# Mutating an antibody Fv against a WYL domain-containing protein

The target was a WYL domain-containing protein from Chryseobacterium.

Target sequence: MKKDFYLTRYALIIKRLESSPATYSQLEDYLLNSFEFQDAGIKSYSIRTLQRDIREISDLFNLSIHNKKKGDNRYYIESRPTMEVDEYNQKQPQQEKD

Starting Fv, numbered sequentially along each chain (H: heavy, L: light; target residues carry no prefix): VH: EVQLQQSGPVLVKPGASVKISCKASGYSFTGYIMHWVRQSNGKSLEWIGRIIPVIGYSSYKHNFKDKASLTVDKSSSTAYMELHSLTSEDSAVYYCARQNLDYWGQGTTLTVSS VL: QAVVTQESALTTSPGETVTLTCRSSTGAVTTRNHANWVQEKPDHLFTGLIAGTSNRVPGVPARFSGSLIGDKAALTITGAQTEDEAIYFCALIYNVYLVFGGGTKLTVL

The two are predicted to dock like this:
């Protein structure tokens, strides 16, 4: 793994979650299908790694990522914005596709 | 030590575009978010957006998403903001500020006049 | 849209303790808003003081501290000095974006 690949991984997680909430499986698919992961030859991304990454992202980027244990078990960026929270929470994961 | 050096003042006519630079030194450029902020005369600070340099991913306040374009050049540790379709209401001092707002550029004065 | 509100002006004296506050229109300020405090001195000199609610930026004097008090973020200057006369901004993170308060002009007489 390249020396700073973890920063690339964190930035990809942030990018994905800024668009819409995501399950672990959706995050895993997004990362494994990314150019950066494919170029690095990385073929796996565990839920344990995700849980560790969330803590590191909070420390490095001042972002709060949480998991909604009830319902569809989605990860999301937590804040208290007035008008974007409901819209963000209702976005479909496939709206992520560029 | 940590420095954010911005490009000089700009005077342009309405409708023009401008590109403001912010050269970072004294730290690992790809390890920190870069914010862009403006201050209009007699006004508080407005957050324009931010960029995550390691992948060039930018996010904008809604009212700036058609006004500003944020990019980086990782090889020169420089962040850029391009401002489009300028009007006199865009006249302000524009700042780059590192993640956590701990270090700020010196500001770039933009004047849009007919 | 969220509004961040600060006192417009405060006056203190050298040696006094003064507290500036930062209120959110959306409810109580928590650590998840990652409150930041920034000082503006003459000639547009901006310096970060506090990050992430309470973390003092390296090199910032110990008299500056950040906290949550009730529903607000707070910047406390314990033993204000004449060079602390400045404008102080707070900024709160909401979801994926940052909102500044209007700034507090602190006068030290």
């Amino acid at each position: 793994m390249k020396k700073d690949f973890y920063l690339t991984r964190y930035a990809l997680i942030i990018k994905r979650l800024e668009s819409s909430p995501a399950t672990y499986s959706q995050l895993e698919d997004y990362l494994l299908n990314s150019f950066e992961f494919q170029d690095a030859g990385i073929k796996s991304y565990s839920i344990r790694t995700l849980q560790r990454d969330i803590r590191e992202i909070s420390d490095l980027f001042n972002l709060s990522i949480h998991n909604k244990k009830k319902g569809d078990n989605r990860y999301y960026i937590e804040s208290r914005p007035t008008m974007e929270v409901d819209e963000y929470n209702q976005k479909q994961p496939q709206q992520e596709k560029d | 030590e940590v420095q954010l050096q911005q490009s000089g003042p700009v005077l342009v006519k309405p409708g023009a575009s401008v590109k403001i630079s912010c050269k970072a030194s004294g730290y690992s450029f790809t390890g920190y978010i870069m914010h862009w902020v403006r201050q209009s005369n007699g006004k508080s600070l407005e957050w324009i957006g931010r960029i995550i340099p390691v992948i060039g991913y930018s996010s904008y306040k809604h009212n700036f998403k058609d006004k500003a374009s944020l990019t980086v050049d990782k090889s020169s540790s420089t962040a850029y903001m391009e401002l489009h379709s300028l009007t006199s209401e865009d006249s302000a001092v524009y700042y780059c500020a590192r993640q956590n707002l701990d270090y700020w550029g010196q500001g770039t004065t933009l004047t849009v006049s007919s | 849209q969220a509004v961040v509100t600060q006192e417009s002006a405060l006056t203190t004296s050298p040696g006094e303790t003064v507290t500036l506050t930062c209120r959110s229109s959306t409810g109580a300020v928590t650590t998840r808003n990652h409150a930041n405090w920034v000082q503006e001195k003459p000639d547009h000199l901006f310096t970060g003081l506090i990050a992430g609610t309470s973390n003092r930026v390296p090199g910032v004097p110990a008299r500056f501290s950040g906290s949550l008090i009730g529903d607000k973020a707070a910047l406390t200057i314990t033993g204000a000095q004449t060079e602390d006369e400045a404008i102080y901004f707070c900024a709160l993170i909401y979801n994926v974006y940052l909102v500044f308060g209007g700034g507090t002009k602190l006068t030290v007489l």

All structures and mutation effects were computed, not measured.

## Trial 1: Y to A at position H:57, T to V at L:26, N to M at L:95

H:Y57 lay against the target's K15 and hydrogen-bonded to E18, while L:T26 touched T82 and L:N95 touched S79 and P81. Predicted binding was weaker, so the starting design remained the incumbent.

In a shifted pose, L:M95 reached I77, E78, R80 and Y88, and L:V26 grazed P81. H:A57 kept only K15, and losing E18 may have outweighed the methionine's new contacts.

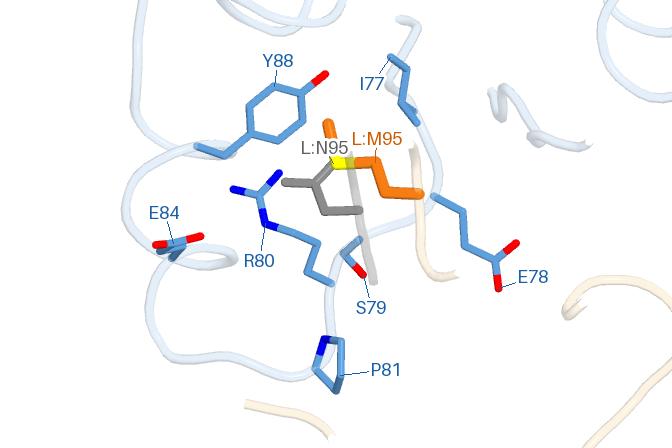
N to M at L:95 near I77, E78 and R80, with the old side chain gray, the new one orange and target residues blue. In every panel, a dashed line is a polar contact in that particular model; the text counts only contacts that most of the models share.

## Trial 2: V to I at position H:54, Y to K at H:57, Y to E at L:97

H:V54 rested on L7 and T8, H:Y57 on K15 and E18, and L:Y97 on P81. The mutations were predicted to impair binding severely, and no reliable pose emerged. A lysine beside the positively charged K15 was one possible cause.

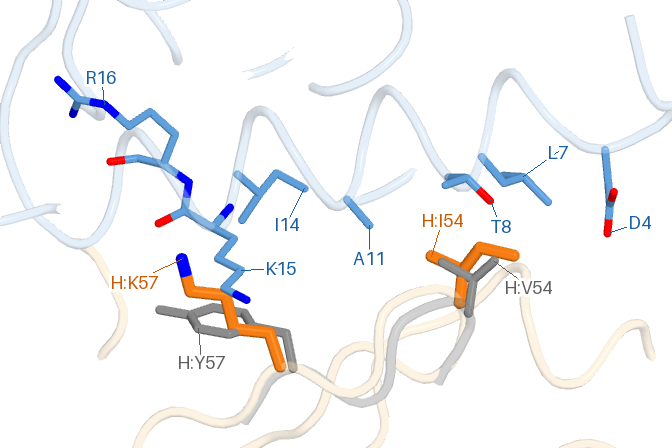
V to I at H:54 and Y to K at H:57, overlaid on the earlier pose near L7, T8 and K15.

## Trial 3: G to D at position H:31, Y to F at H:57, I to L at L:93

H:G31 brushed L7, L:I93 brushed N62, and H:Y57 bonded to E18. Predicted binding was far weaker, with the complex left uncertain. Phenylalanine lacks the hydroxyl needed for that bond, though an aspartate near the hydrophobic L7 could also have hurt.

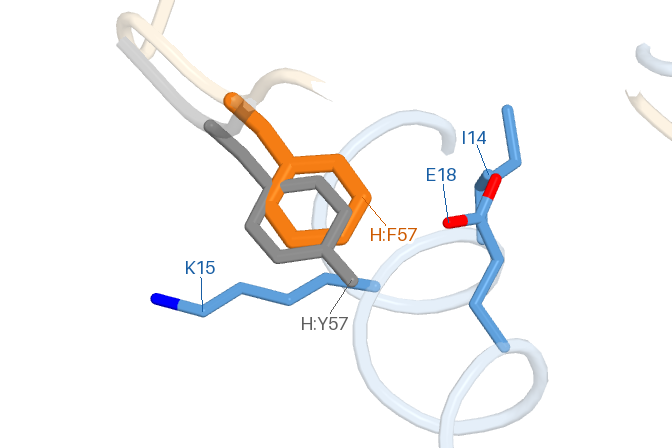
Y to F at H:57, with I14, K15 and E18.

## Trial 4: I to Y at position H:52, T to D at L:30

H:I52 sat against I14, and L:T30 had no consistent target contact. Predicted binding was stronger, and this variant became the incumbent.

H:Y52 spanned A11, I14 and F61, whereas L:D30 stayed out of steady contact. The larger ring probably covered this hydrophobic patch better, although neither mutation was tried alone.

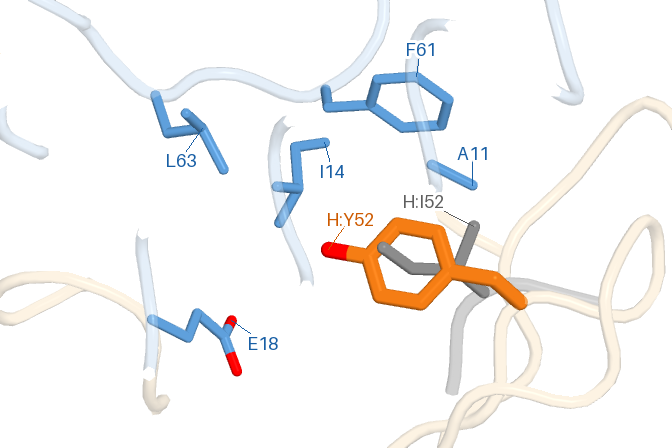
I to Y at H:52, among A11, I14 and F61.

## Trial 5: Y to H at position H:57, N to S at L:95, Y to H at L:97

In the new incumbent, H:Y57 still engaged K15 and E18, L:N95 skimmed I77 through S79, and L:Y97 had no stable partner. This combination was predicted to impair binding.

H:H57 preserved both contacts and the hydrogen bond, L:S95 settled on S79, and L:H97 grazed T82. These contacts did not explain the decline.

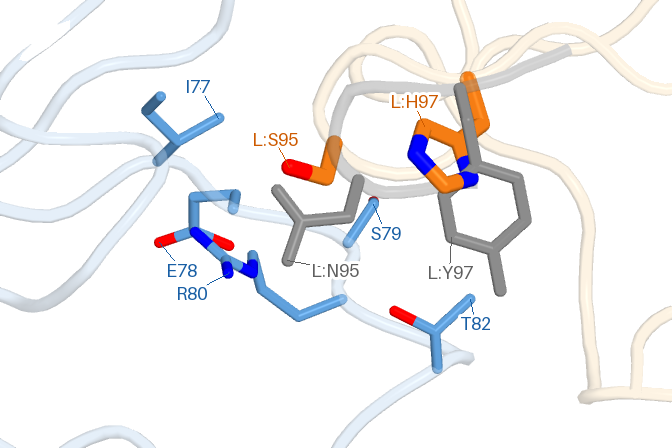
N to S at L:95 and Y to H at L:97, near S79 and T82.

## Trial 6: I to F at position H:55, R to Y at L:32, Y to H at L:94

H:I55 nestled against T8, A11 and L12. L:R32 formed a salt bridge with E78 and touched R80, while L:Y94 made no lasting contact. Predicted binding weakened sharply, and the Fv could not be placed reliably. Phenylalanine may have crowded the target helix, and tyrosine could not replace the arginine's charge.

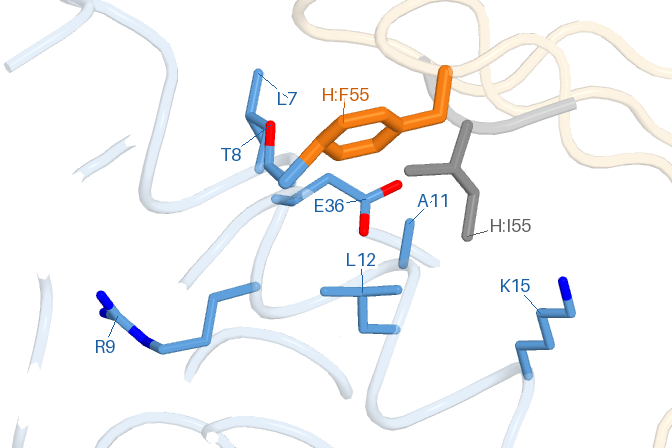
I to F at H:55, beside T8, A11 and L12.

## Trial 7: Y to F at position H:52, Y to R at H:57

H:Y52 covered A11, I14 and F61, and H:Y57 met K15 and E18. Replacing both gave much weaker predicted binding and no trustworthy pose. Arginine might have paired with E18, but it also brought positive charge toward K15. The missing hydroxyl at H:52 may have mattered too.

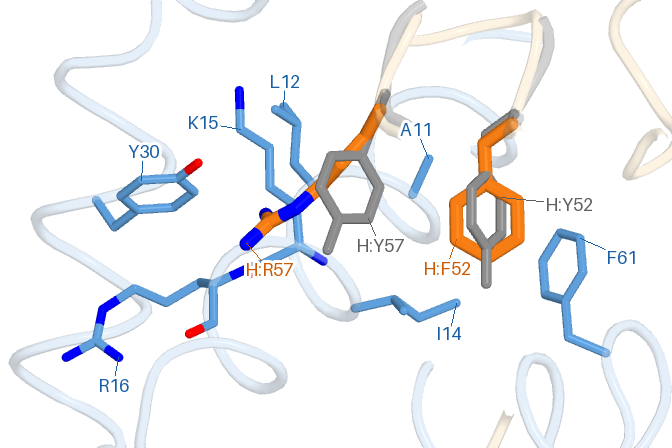
Y to F at H:52 and Y to R at H:57, overlaid on the earlier pose near I14, K15 and F61.

## Trial 8: Y to W at position H:52, Y to H at L:97

H:Y52 occupied the same hydrophobic patch, and L:Y97 lacked steady contacts. Predicted binding came out weaker.

H:W52 touched the same three residues and L:H97 found no partner, but L:V96 lost I77. The extra bulk apparently added no reach and may have disturbed neighboring packing.

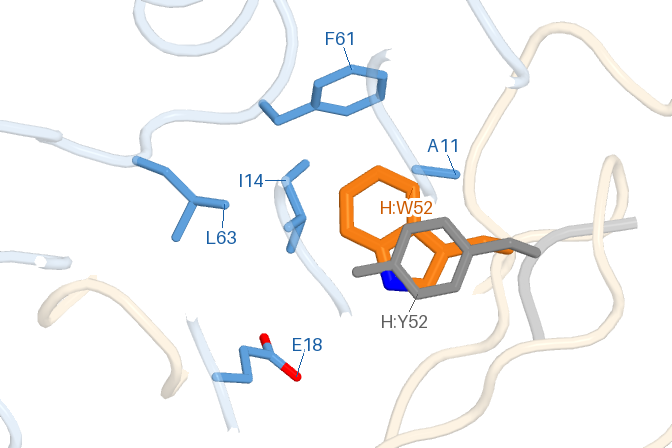
Y to W at H:52, with A11, I14 and F61.

## Trial 9: S to N at position H:28, N to D at L:95, V to R at L:96

H:S28 had no regular contact, L:N95 skimmed I77 through S79, and L:V96 lay against E18, L63 and I77. The mutations were predicted to improve binding, and all three entered the incumbent.

L:R96 kept the valine's contacts and added a salt bridge to E18. L:D95 hydrogen-bonded to S79 and paired backbones with R80, while H:N28 just reached D4. Arginine plausibly suited its site because its long stem could pack against hydrophobic residues while its tip met the acid. The new bonds at L:95 may also have helped.

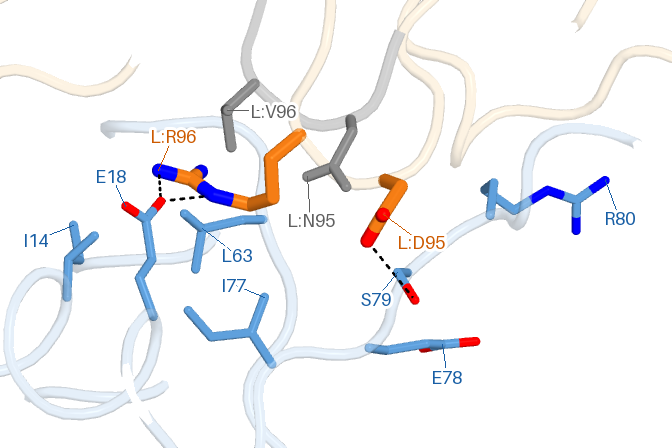
V to R at L:96 and N to D at L:95, with E18, I77, S79 and R80.

## Trial 10: Y to H at position H:52, R to N at L:32

H:Y52 lay across A11, I14 and F61. L:R32 paired with E78, though close to the like-charged R80. A large loss of predicted binding followed, with no dependable pose. The smaller, more polar histidine probably suited the patch poorly, and asparagine gave up the salt bridge.

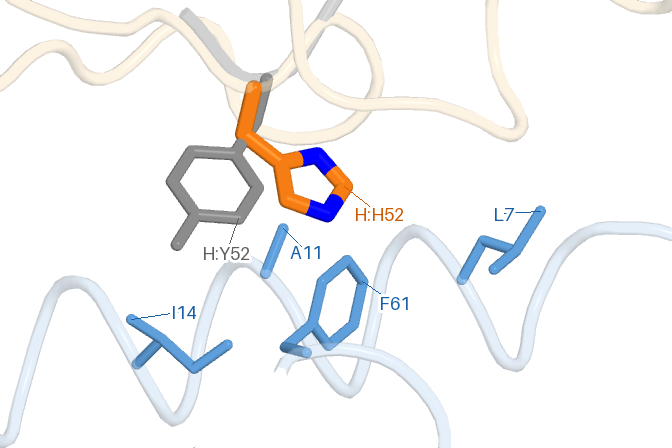
Y to H at H:52, overlaid on the earlier pose near A11, I14 and F61.

## Trial 11: Y to S at position H:32, V to A at H:54, Y to R at L:97

Of these, only H:V54 touched the target consistently, at L7 and T8. Predicted binding strengthened, making this variant the incumbent.

H:S32 grazed F61, H:A54 kept L7, and L:R97 had no steady partner. As the pose shifted, H:Y52 traded A11 for a hydrogen bond to E18, H:I55 gained K15, and L:R32 lost its salt bridge. The two smaller side chains may have let the heavy chain settle more comfortably.

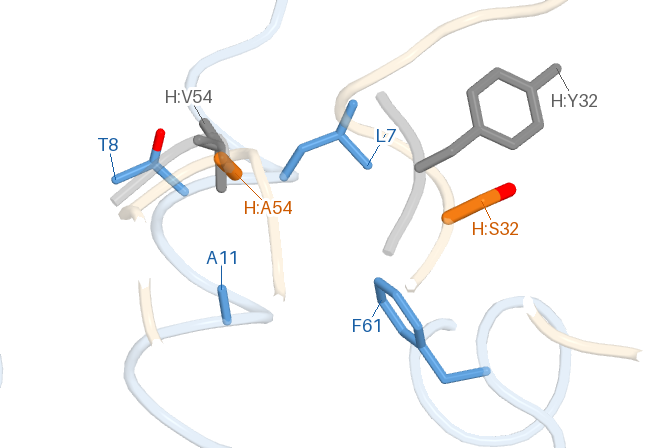
V to A at H:54 and Y to S at H:32, near L7, T8 and F61.

## Trial 12: I to V at position H:33, Q to L at H:99

Both residues leaned on F61, and H:Q99 also hydrogen-bonded to the L60 backbone. The pair was predicted to improve binding and was carried forward.

H:V33 and H:L99 both packed against F61, suggesting that a nonpolar surround for this ring was worth more than the lost bond. Elsewhere, H:Y52 exchanged its E18 bond for A11 again, H:A54 moved from L7 to T8, H:I55 left T8, and L:H34 gained L63.

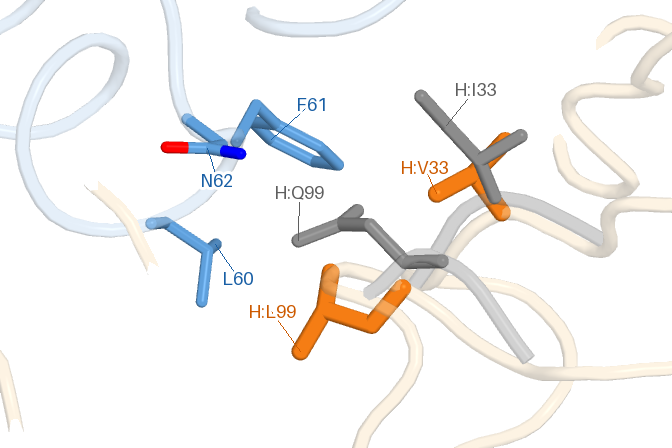
Q to L at H:99 and I to V at H:33, with L60, F61 and N62.

## Trial 13: S to F at position H:32, Y to W at L:94

H:S32 lightly touched F61, and L:Y94 now lay along R80, P81 and T82. Predicted binding was weaker than the incumbent's.

H:F32 made no steady contact, and L:W94 kept only P81. The pose moved, adding some contacts, including a hydrogen bond from H:N100 to N62, but breaking heavy-chain contacts with A11 and E36. The larger rings may have fitted less well.

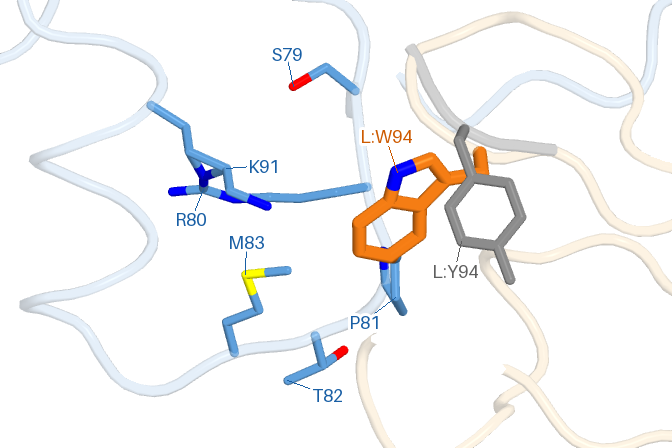
Y to W at L:94, beside R80, P81 and T82.

## Trial 14: R to H at position H:50, V to Q at L:29

H:R50 formed a salt bridge with E18, and L:V29 brushed R80. Predicted binding fell steeply.

Neither new residue held a target contact, and the pose shifted, again losing heavy-chain contacts with A11 and E36. Histidine, shorter and mostly neutral, probably could not stand in for arginine at E18.

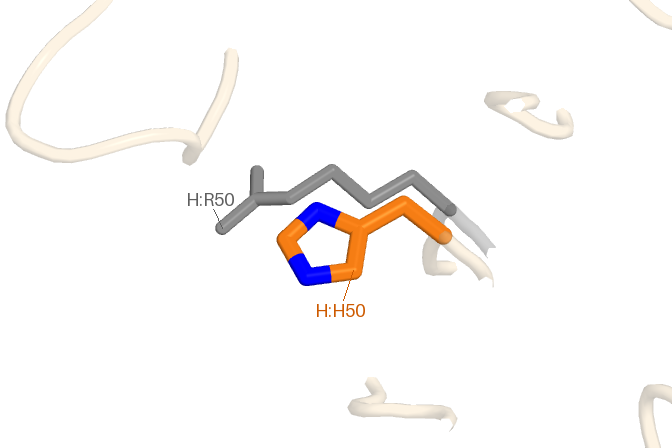
R to H at H:50, with the old binder overlaid on the new pose and no target residue near enough to draw.

## Trial 15: Y to I at position H:57, S to I at H:59, R to Q at L:32

H:Y57 bonded to E18, H:S59 grazed it, and L:R32 lay against E78 and R80. These mutations were predicted to impair binding greatly, leaving the pose unresolved. Two isoleucines would have offered the charged E18 no polar partner, a plausible liability.

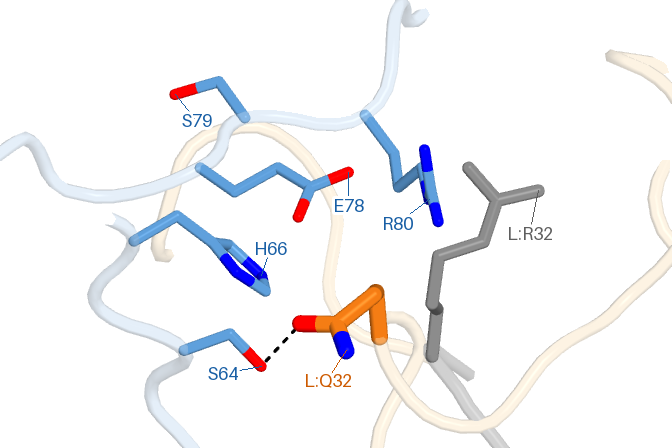
R to Q at L:32, near E78 and R80.

## Trial 16: I to W at position H:55, R to H at L:32, N to L at L:36

H:I55 touched A11, L12, K15 and E36, L:R32 touched E78 and R80, and L:N36 hydrogen-bonded to N62. Predicted binding was far weaker, without a credible pose. Tryptophan may have been too large for its site, and leucine could not keep the N62 bond.

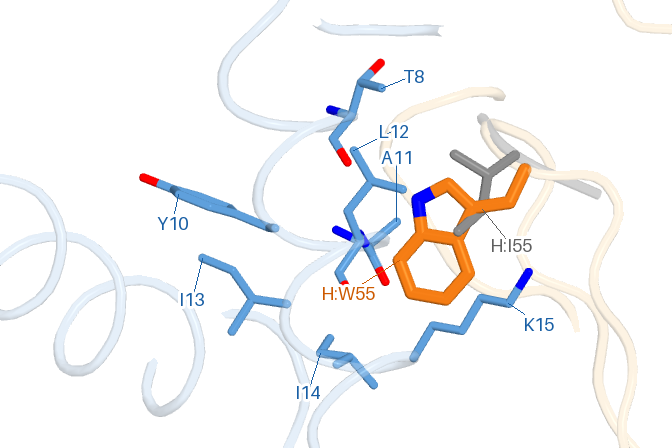
I to W at H:55, overlaid on the earlier pose near A11, L12 and K15.

## Trial 17: S to T at position H:32, Y to R at H:57

H:S32 skimmed F61, and H:Y57 held K15 and E18. Again predicted binding dropped heavily, and no reliable complex formed. Arginine at H:57 had now accompanied two large losses with different partner mutations, making it the likelier cause.

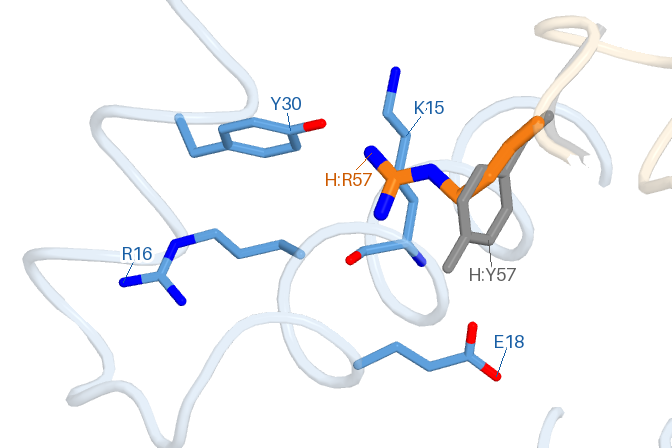
Y to R at H:57, overlaid on the earlier pose near K15, R16 and E18.

## The final design

The best design came from trial 12 and accumulated the mutations of trials 4, 9, 11 and 12. Its predicted binding was far stronger than the start's, with a confidently modelled interface.

Final Fv: VH: EVQLQQSGPVLVKPGASVKISCKASGYNFTGSVMHWVRQSNGKSLEWIGRIYPAIGYSSYKHNFKDKASLTVDKSSSTAYMELHSLTSEDSAVYYCARLNLDYWGQGTTLTVSS VL: QAVVTQESALTTSPGETVTLTCRSSTGAVDTRNHANWVQEKPDHLFTGLIAGTSNRVPGVPARFSGSLIGDKAALTITGAQTEDEAIYFCALIYDRRLVFGGGTKLTVL

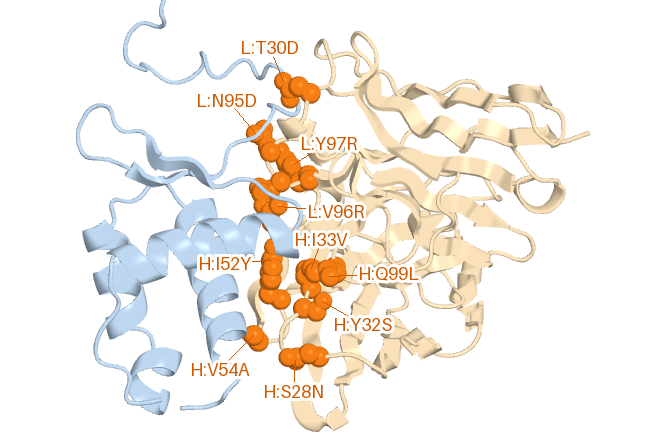
The final complex, with the target pale blue, the binder pale orange and side chains that differ from the start as orange spheres.

## What the predictions favored

Mutations always came in groups, so these preferences were inferences. On the target's helices, the predictions favored hydrophobic packing of measured size: tyrosine at H:52 across A11, I14 and F61, valine at H:33 and leucine at H:99 against F61, alanine at H:54 by T8, and isoleucine at H:55 against A11 and L12.

E18 was best served by salt bridges from H:R50 and L:R96 and a hydrogen bond from H:Y57. The target's loops drew largely polar partners: L:N36 bonded to N62, L:D95 to the backbone of R80 and T82, and L:D30 ultimately formed a salt bridge with R80. L:Y94 and L:R32 packed alongside.

The changes to avoid were aromatic rings at H:55, swapping the H:52 tyrosine for another ring, and replacing H:R50, L:R32 or, most consistently, H:Y57. Every variant carrying one of these had weaker predicted binding.